A nanobody against competence protein ComFB

An aspartate stands out on one helix of ComFB, an acidic side chain just past a run of alanines. That stretch is part of the site where a nanobody (VHH) is modelled against this competence protein from Gammaproteobacteria. All structures and binding effects here are computed predictions, and experiments could show something different.

The target sequence, possibly one domain of the protein, is: MNFENIHNYYEKLVFERLQDEVAEKQGITDEDLLEDVACVALNRLPTRYVRYDVDTAFFMSDEERQHMEIQVAAAVDAALEYVQQNGLLHEAG

The starting nanobody is: EVKLVESGGGLVQPGGSLRLSCAASGSISSYELIGWYRQTPGKQRDLVADILSDGLTGYGDSVKGRFTISRDNTKNTVYLQMNSLKPEDTAVYYCYGYRGINRSYWGQGTQVTVSS

Modelled complex:
């Protein structure tokens, strides 16, 4: 049984936001920090499972897609602020 | 200066209702997203509900059908109507506003306690 084509669509959007906004535009490339930010953001977002090898995402309306993108932007930006202020999720203490 | 101030929390019996309010300084239509998150001790904040500037709403899986987010632009206020409350809804509820990069704002939180 192979689940490689089943994904939470929010993971894709978070990764894209981290690459396009955090890494490229802000220059924040520390992989441990980016992974912590991703975890915090994803735990604050709902789930939306899709299959990439089928056009199931084709039924996603422009409004739903826009809503998800704004949710992801907000979650990633807040997670970045959180991790930068409180240190990595694995901190001494 | 941006301020978000929550109110309406309190103690309620299971099956009861509460309405939370989040008052925003300035126009709430300037926020791309305003929402509610909740937190129990030792856990991260979880999405409860959010509303976009154009009125689209979203809900966390555990509250769909029981909670309703709305806004009143004339009062610069976002509301969370919580019905059919359960003990697992007990948490501190935070208002959150997003205006873009580095412009994320949290309120102080309001305690909701659902006690049998």
């Amino acid at each position: 049984m192979n689940f490689e084509n089943i994904h939470n669509y929010y993971e894709k959007l978070v990764f894209e936001r981290l690459q396009d906004e955090v890494a490229e535009k802000q220059g924040i490339t520390d992989e441990d920090l980016l992974e912590d930010v991703a975890c915090v953001a994803l735990n604050r977002l709902p789930t939306r499972y899709v299959r990439y090898d089928v056009d199931t995402a084709f039924f996603m309306s422009d409004e739903e897609r826009q809503h998800m993108e704004i949710q992801v932007a907000a979650a990633v930006d807040a997670a970045l602020e959180y991790v930068q202020q409180n240190g990595l999720l694995h901190e001494a203490g | 200066e941006v301020k978000l101030v929550e109110s309406g929390g309190g103690l309620v019996q299971p099956g009861g209702s509460l309405r939370l309010s989040c008052a925003a300084s300035g126009s709430i239509s300037s926020y791309e997203l305003i929402g509610w998150y909740r937190q129990t001790p030792g856990k991260q904040r979880d999405l409860v509900a959010d509303i976009l500037s154009d009125g689209l709403t979203g809900y966390g899986d555990s509250v769909k059908g029981r909670f309703t987010i709305s806004r009143d632009n004339t009062k610069n206020t976002v509301y969370l109507q919580m019905n059919s409350l359960k003990p697992e809804d007990t948490a501190v509820y935070y208002c959150y506003g997003y205006r873009g990069i580095n412009r994320s704002y949290w309120g102080q939180g309001t305690q909701v306690t659902v006690s049998s």

Numbering is sequential along each chain, with no antibody scheme applied. The nanobody's CDR3 lies by the target's Asp77 and the neighbouring alanines, CDR1 and CDR2 cover target His67, Ile70 and Gln71, and the framework reaches target Val40 and Pro46. Every edit is to the nanobody, and each variant is compared with the incumbent, the best design so far.

1. L33N, L56T and I101Y together are predicted to bind far worse. In the incumbent, Leu33 of CDR1 rests on target Ile70 and Gln71, Leu56 of CDR2 on target Glu63, and Ile101 of CDR3 on target Glu21. The variant has no reliable pose. Trading aliphatic side chains for polar or bulkier ones may spoil that packing, but no single edit can be blamed.

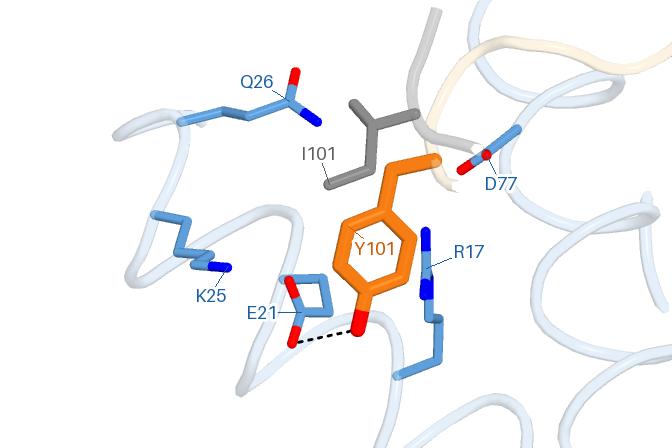
I101Y near target Arg17, Glu21 and Gln26, with the old side chain gray, the new one orange and target residues blue. The close-ups each come from a single predicted structure, whose polar contacts are dashed; only those that persist from model to model count as bonds in the text.

2. Y98I is predicted to destabilize the complex severely. Tyr98 in CDR3 lies against target Ala73, Ala74 and Asp77 and hydrogen-bonds to target Arg17 and Asp77. With isoleucine, the nanobody cannot be placed with confidence. The side chain is still hydrophobic, so the flat ring, its reach or its hydroxyl is probably what is missed.

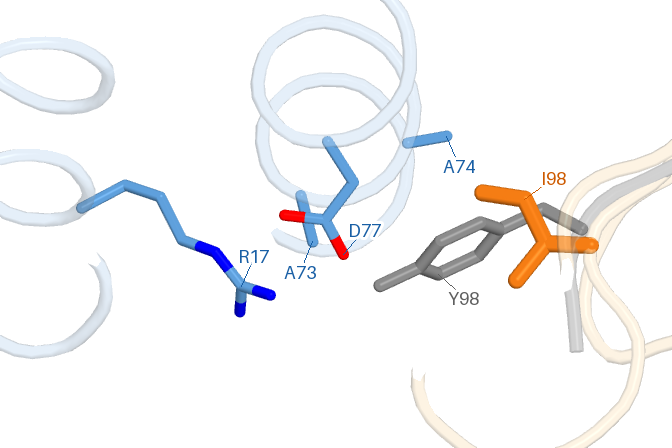
Y98I laid onto the earlier pose, beside target Arg17, Ala73, Ala74 and Asp77.

3. With Y96K, predicted binding is greatly reduced. Tyr96, also in CDR3, covers target Ala74 and Ala78 and hydrogen-bonds to the backbone of Ala74. No dependable pose survives the edit. Alanines leave a low, nonpolar surface that suits an aromatic ring, and a flexible, charged lysine is likely a poor substitute.

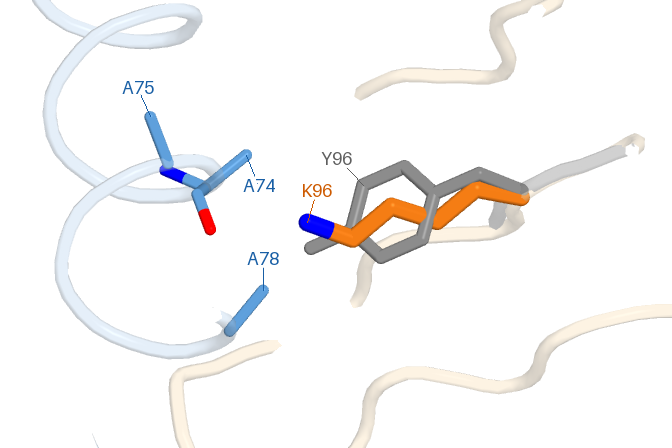
Y96K on the earlier pose, with target Ala74, Ala75 and Ala78.

4. Y98E is predicted to bind much more weakly. The tyrosine's packing and hydrogen bonds give way to an uncertain pose. Glutamate could in principle pair with target Arg17, but it would also put a negative charge near target Asp77. Since uncharged isoleucine fares badly too, losing the tyrosine is the simpler explanation.

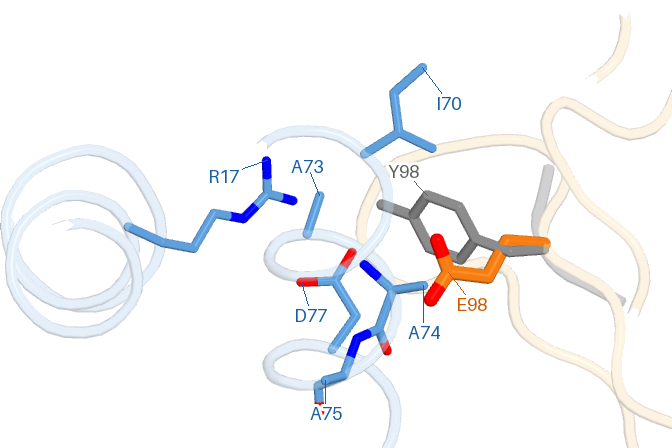
Y98E superposed on the earlier pose, among target Arg17, Ala73, Ala74 and Asp77.

5. S104A is predicted to be harmless, though no better, and the incumbent stays. Ser104 in CDR3 only grazes target Asp77, Ala78 and Glu81, and alanine keeps just a faint contact with Glu81. The serine hydroxyl seems to contribute little in this design.

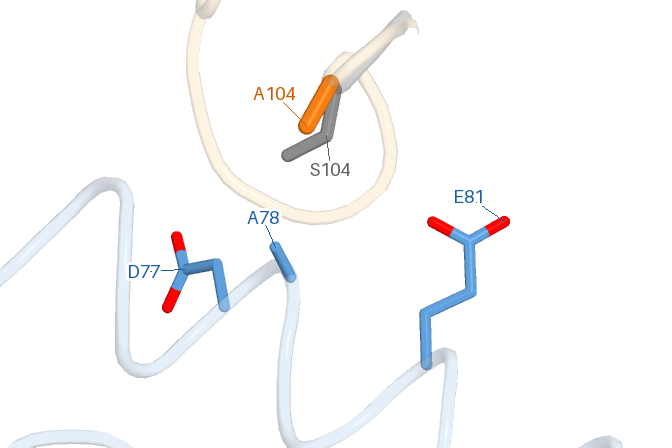
S104A beside target Asp77, Ala78 and Glu81.

6. G100Y is predicted to bind worse. Gly100 in CDR3 merely brushes target Asp77, yet with tyrosine there the pose becomes unreliable. So slight a contact does not explain the loss. Glycine allows backbone angles that other residues resist, and the loop may depend on them.

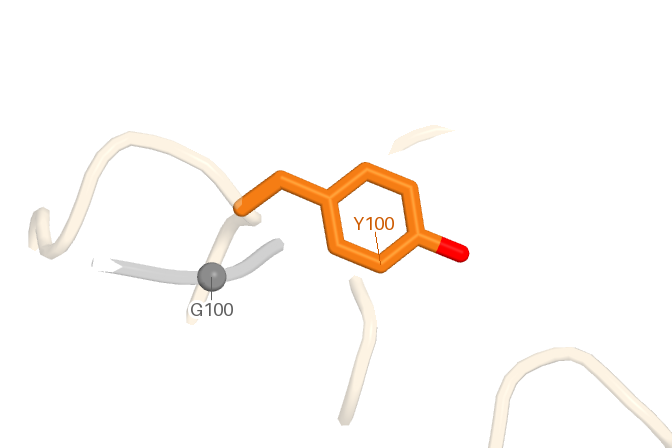
G100Y, with no target residue close enough to be drawn.

7. The combination of D50G, Y96S and Y98L is predicted to be very harmful. Asp50 in CDR2 hydrogen-bonds to target His67 and Gln71 and packs against the latter, which glycine has no side chain to do. Both tyrosines also leave the target's alanine patch, and no convincing pose remains. The loss cannot be apportioned, though it agrees with the single edits at nanobody positions 96 and 98.

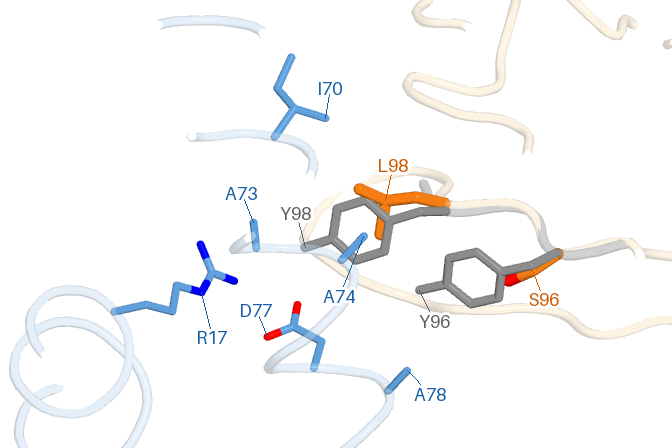
Y98L and Y96S laid onto the earlier pose, near target Arg17, Ala74, Asp77 and Ala78.

8. Y98D sharply reduces predicted binding, and again the nanobody finds no settled position. Aspartate is presumably too short to cover target Ala73 and Ala74 while reaching Arg17 and Asp77 as the tyrosine does. Isoleucine, glutamate and aspartate all lack the aromatic ring, and each costs heavily on its own.

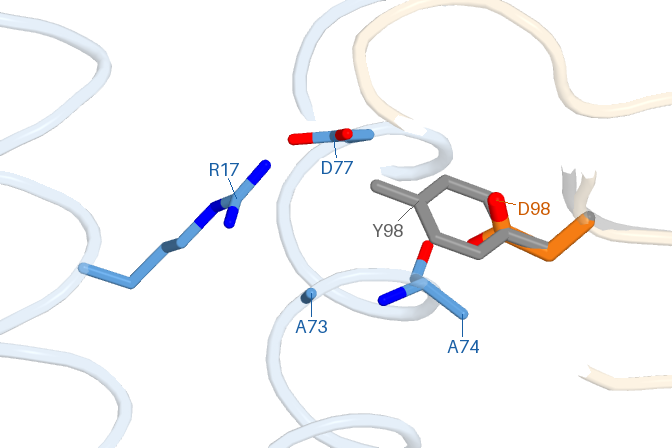
Y98D placed in the earlier pose, with target Arg17, Ala73, Ala74 and Asp77.

9. G58L leaves predicted binding essentially unchanged and is not kept. Gly58 in CDR2 has only a glancing contact with target His67. Leucine fills out against target Pro46 and Gln71, and nanobody Asp61 gains a hydrogen bond to target Thr47. There is evidently room for a side chain here, but the added contacts bring no net benefit.

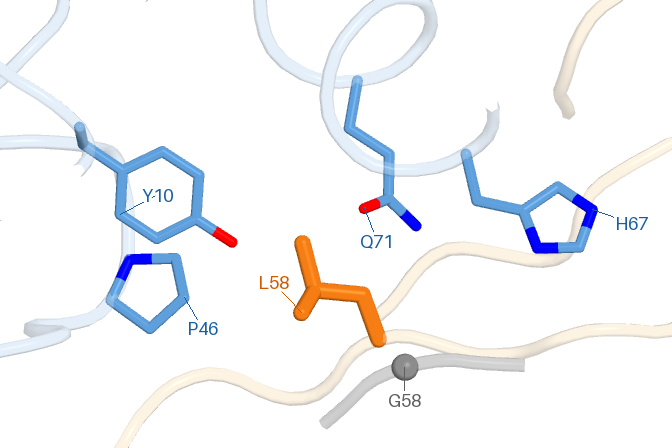
G58L among target Tyr10, Pro46, His67 and Gln71.

10. N102R is predicted to bind better and becomes the incumbent. Asn102 in CDR3 hardly meets target Asp77. Arginine hydrogen-bonds to target Gln26 and Gln84, while its backbone bonds to Asp77. Its length and multiple donors probably let it span glutamines that asparagine cannot reach, and its charge may suit a neighbourhood that includes target Asp77 and Glu81.

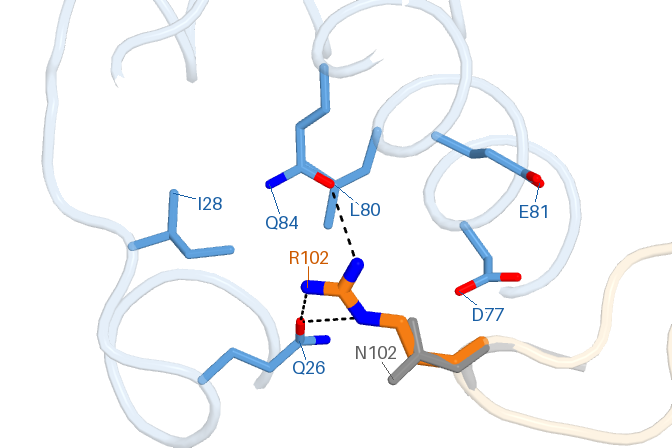
N102R with target Gln26, Asp77, Glu81 and Gln84.

11. L56Y, G58R and Y96R, added to the Arg102 design, are predicted to bind far more weakly. The edits replace the leucine on target Glu63, put a long cation where glycine skims target His67, and take the ring off target Ala74 and Ala78. No trustworthy pose results. Y96R is a plausible culprit, given what lysine does there, but it is not isolated.

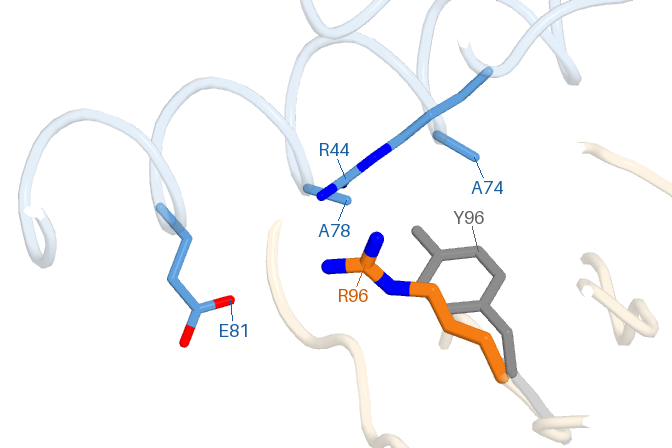
Y96R on the earlier pose, near target Arg44, Ala74, Ala78 and Glu81.

12. L33I, Y96H and R102L are together predicted to destabilize the complex greatly, leaving the pose undetermined. Isoleucine shifts the branching of the side chain that lies on target Ile70 and Gln71. Histidine offers the target's alanines a smaller, more polar ring, and leucine cannot make the arginine's hydrogen bonds to target Gln26 and Gln84. Any of these could contribute.

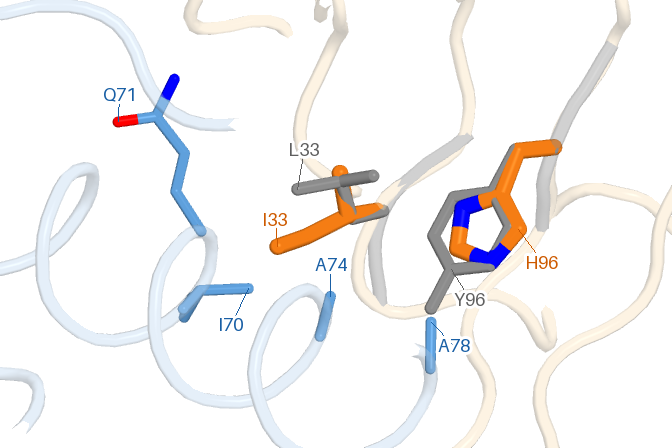
L33I and Y96H superposed on the earlier pose, with target Ile70, Gln71, Ala74 and Ala78.

13. L56S improves predicted binding and is carried forward alongside Arg102. Leu56 leans on target Glu63, whereas serine hydrogen-bonds to target His67. A small hydroxyl seems to suit this polar part of the site better than a greasy side chain beside an acid. The threonine and tyrosine tried here came with other edits, so they say little about the position.

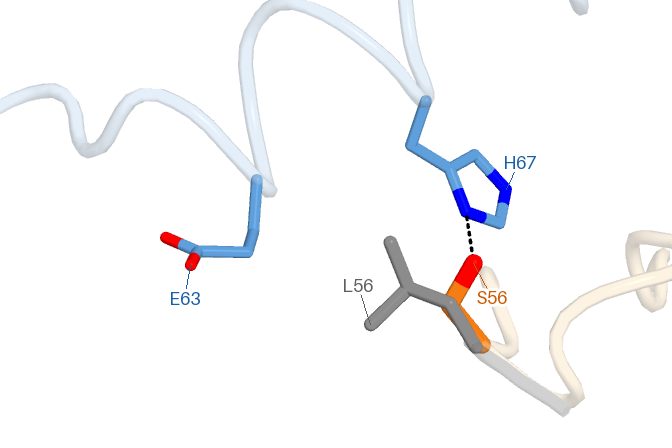
L56S between target Glu63 and His67.

14. With D50R, L52Q and I101R, the nanobody is predicted to bind much worse and has no well-defined pose. Arginine reverses the charge of Asp50, the partner of target His67 and Gln71. Glutamine makes polar the CDR2 position that packs against target His67 and Ile70. The arginine at position 101 might pair with target Glu21, where isoleucine rests, but any such benefit is hidden in the joint result.

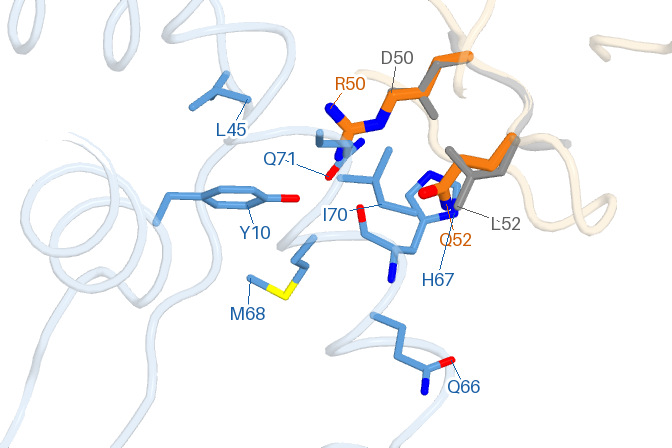
D50R and L52Q laid onto the earlier pose, near target His67, Ile70 and Gln71.

15. G100N is predicted to be harmful. Glycine's light touch on target Asp77 disappears, and asparagine makes no lasting target contact. Nanobody Tyr98 gains a hydrogen bond to Asp77, but Ile101 comes off target Glu21, and Arg102 loses its bonds to target Gln26 and Asp77. Together with G100Y, this suggests that glycine lets CDR3 adopt the shape that positions its neighbours.

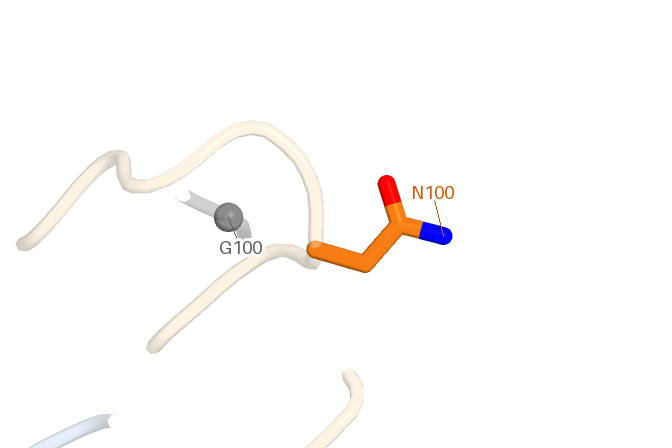
G100N, which has no target residue near enough to show.

16. L52G makes no real difference to predicted binding, so the incumbent stands. The leucine's packing on target His67 and Ile70 dwindles to a slight contact with His67. Meanwhile nanobody Ser56 settles against that histidine and the backbone of Gly58 hydrogen-bonds to it, so the rest of CDR2 may be compensating.

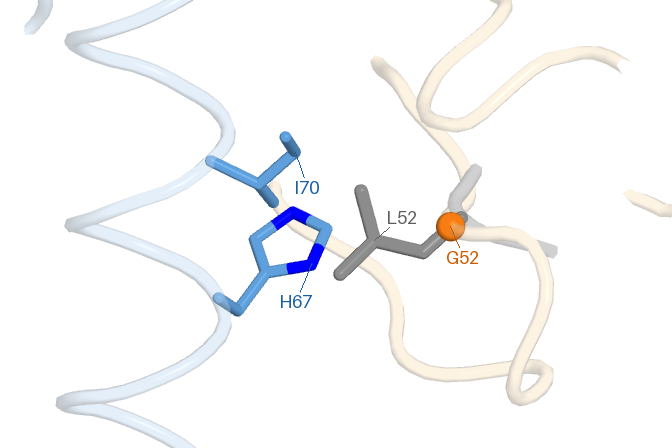
L52G beside target His67 and Ile70.

17. L52I, G58F and S104N together are predicted to bind more tightly, and all are kept. Ile52 preserves the packing on target His67 and Ile70, and Phe58 lies against target Pro46 and His67, where glycine had almost no contact. Ser104 hydrogen-bonds to target Asp77 in the incumbent; asparagine keeps that bond, adds one to target Glu81 and packs against Asp77 and Ala78. Framework Gln44 also gains contact with target Asn43 and a hydrogen bond to target Arg44. In exchange, nanobody Asp50 stops packing on target Gln71, Ser56 loses its bond to target His67, and Tyr98 its bond to target Arg17. A ring against proline and an amide between acids both make chemical sense, but the gain belongs to the set.

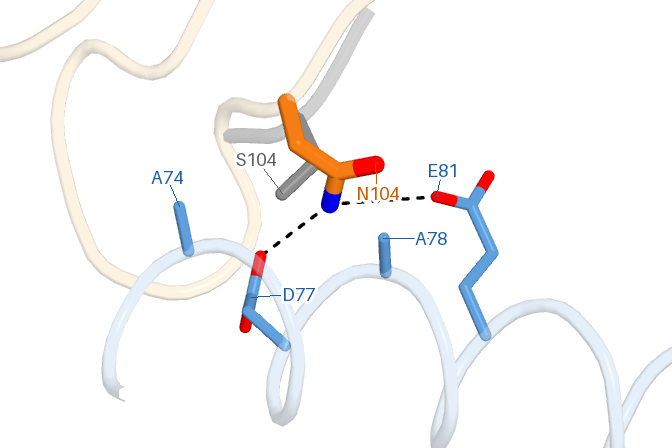
S104N with target Ala74, Asp77, Ala78 and Glu81.

The best design overall carries L52I, L56S, G58F, N102R and S104N. It is predicted to bind far better than the start, with a confidently modelled interface.

Its sequence is: EVKLVESGGGLVQPGGSLRLSCAASGSISSYELIGWYRQTPGKQRDLVADIISDGSTFYGDSVKGRFTISRDNTKNTVYLQMNSLKPEDTAVYYCYGYRGIRRNYWGQGTQVTVSS

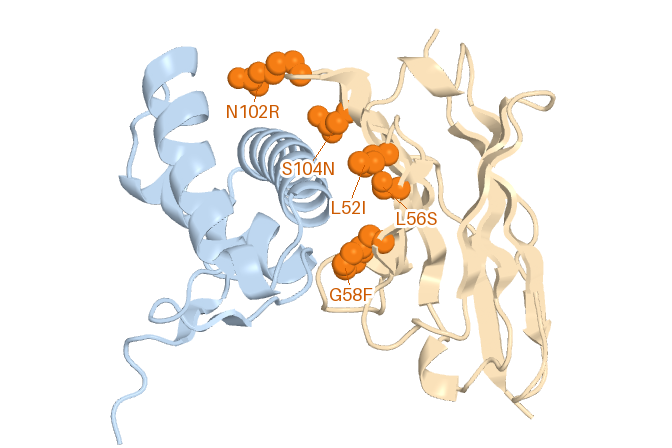
The final complex, with the target pale blue, the nanobody pale orange and the side chains that differ from the start as orange spheres.

For this target, the predictions favor tyrosines at nanobody positions 96 and 98, covering the helix around target Ala73, Ala74, Asp77 and Ala78. Tyr98 ends up contributing packing without its hydrogen bonds, which points to the ring as the important part. The polar residues nearby appear to want hydrogen-bond donors: Arg102 reaching target Gln26 and Gln84 and, less certainly, Asn104 meeting target Asp77 and Glu81. Glycine is preferred at nanobody position 100, probably for the loop's shape.

Around target His67, Ile70 and Gln71, the favored design keeps Asp50 for hydrogen bonds and Leu33 for packing, though neither is tested alone. Serine is preferred to leucine at position 56, even if its hydrogen bond does not persist. Position 52 is tolerant, and position 58 accepts a large hydrophobic side chain against target Pro46. Ile101 rests on target Glu21, while framework Tyr37, Gln44 and Leu47 complete the interface around target Arg44. The predictions argue most clearly against replacing either CDR3 tyrosine with a charged residue, swapping Tyr98 for an aliphatic one, or adding a side chain at position 100.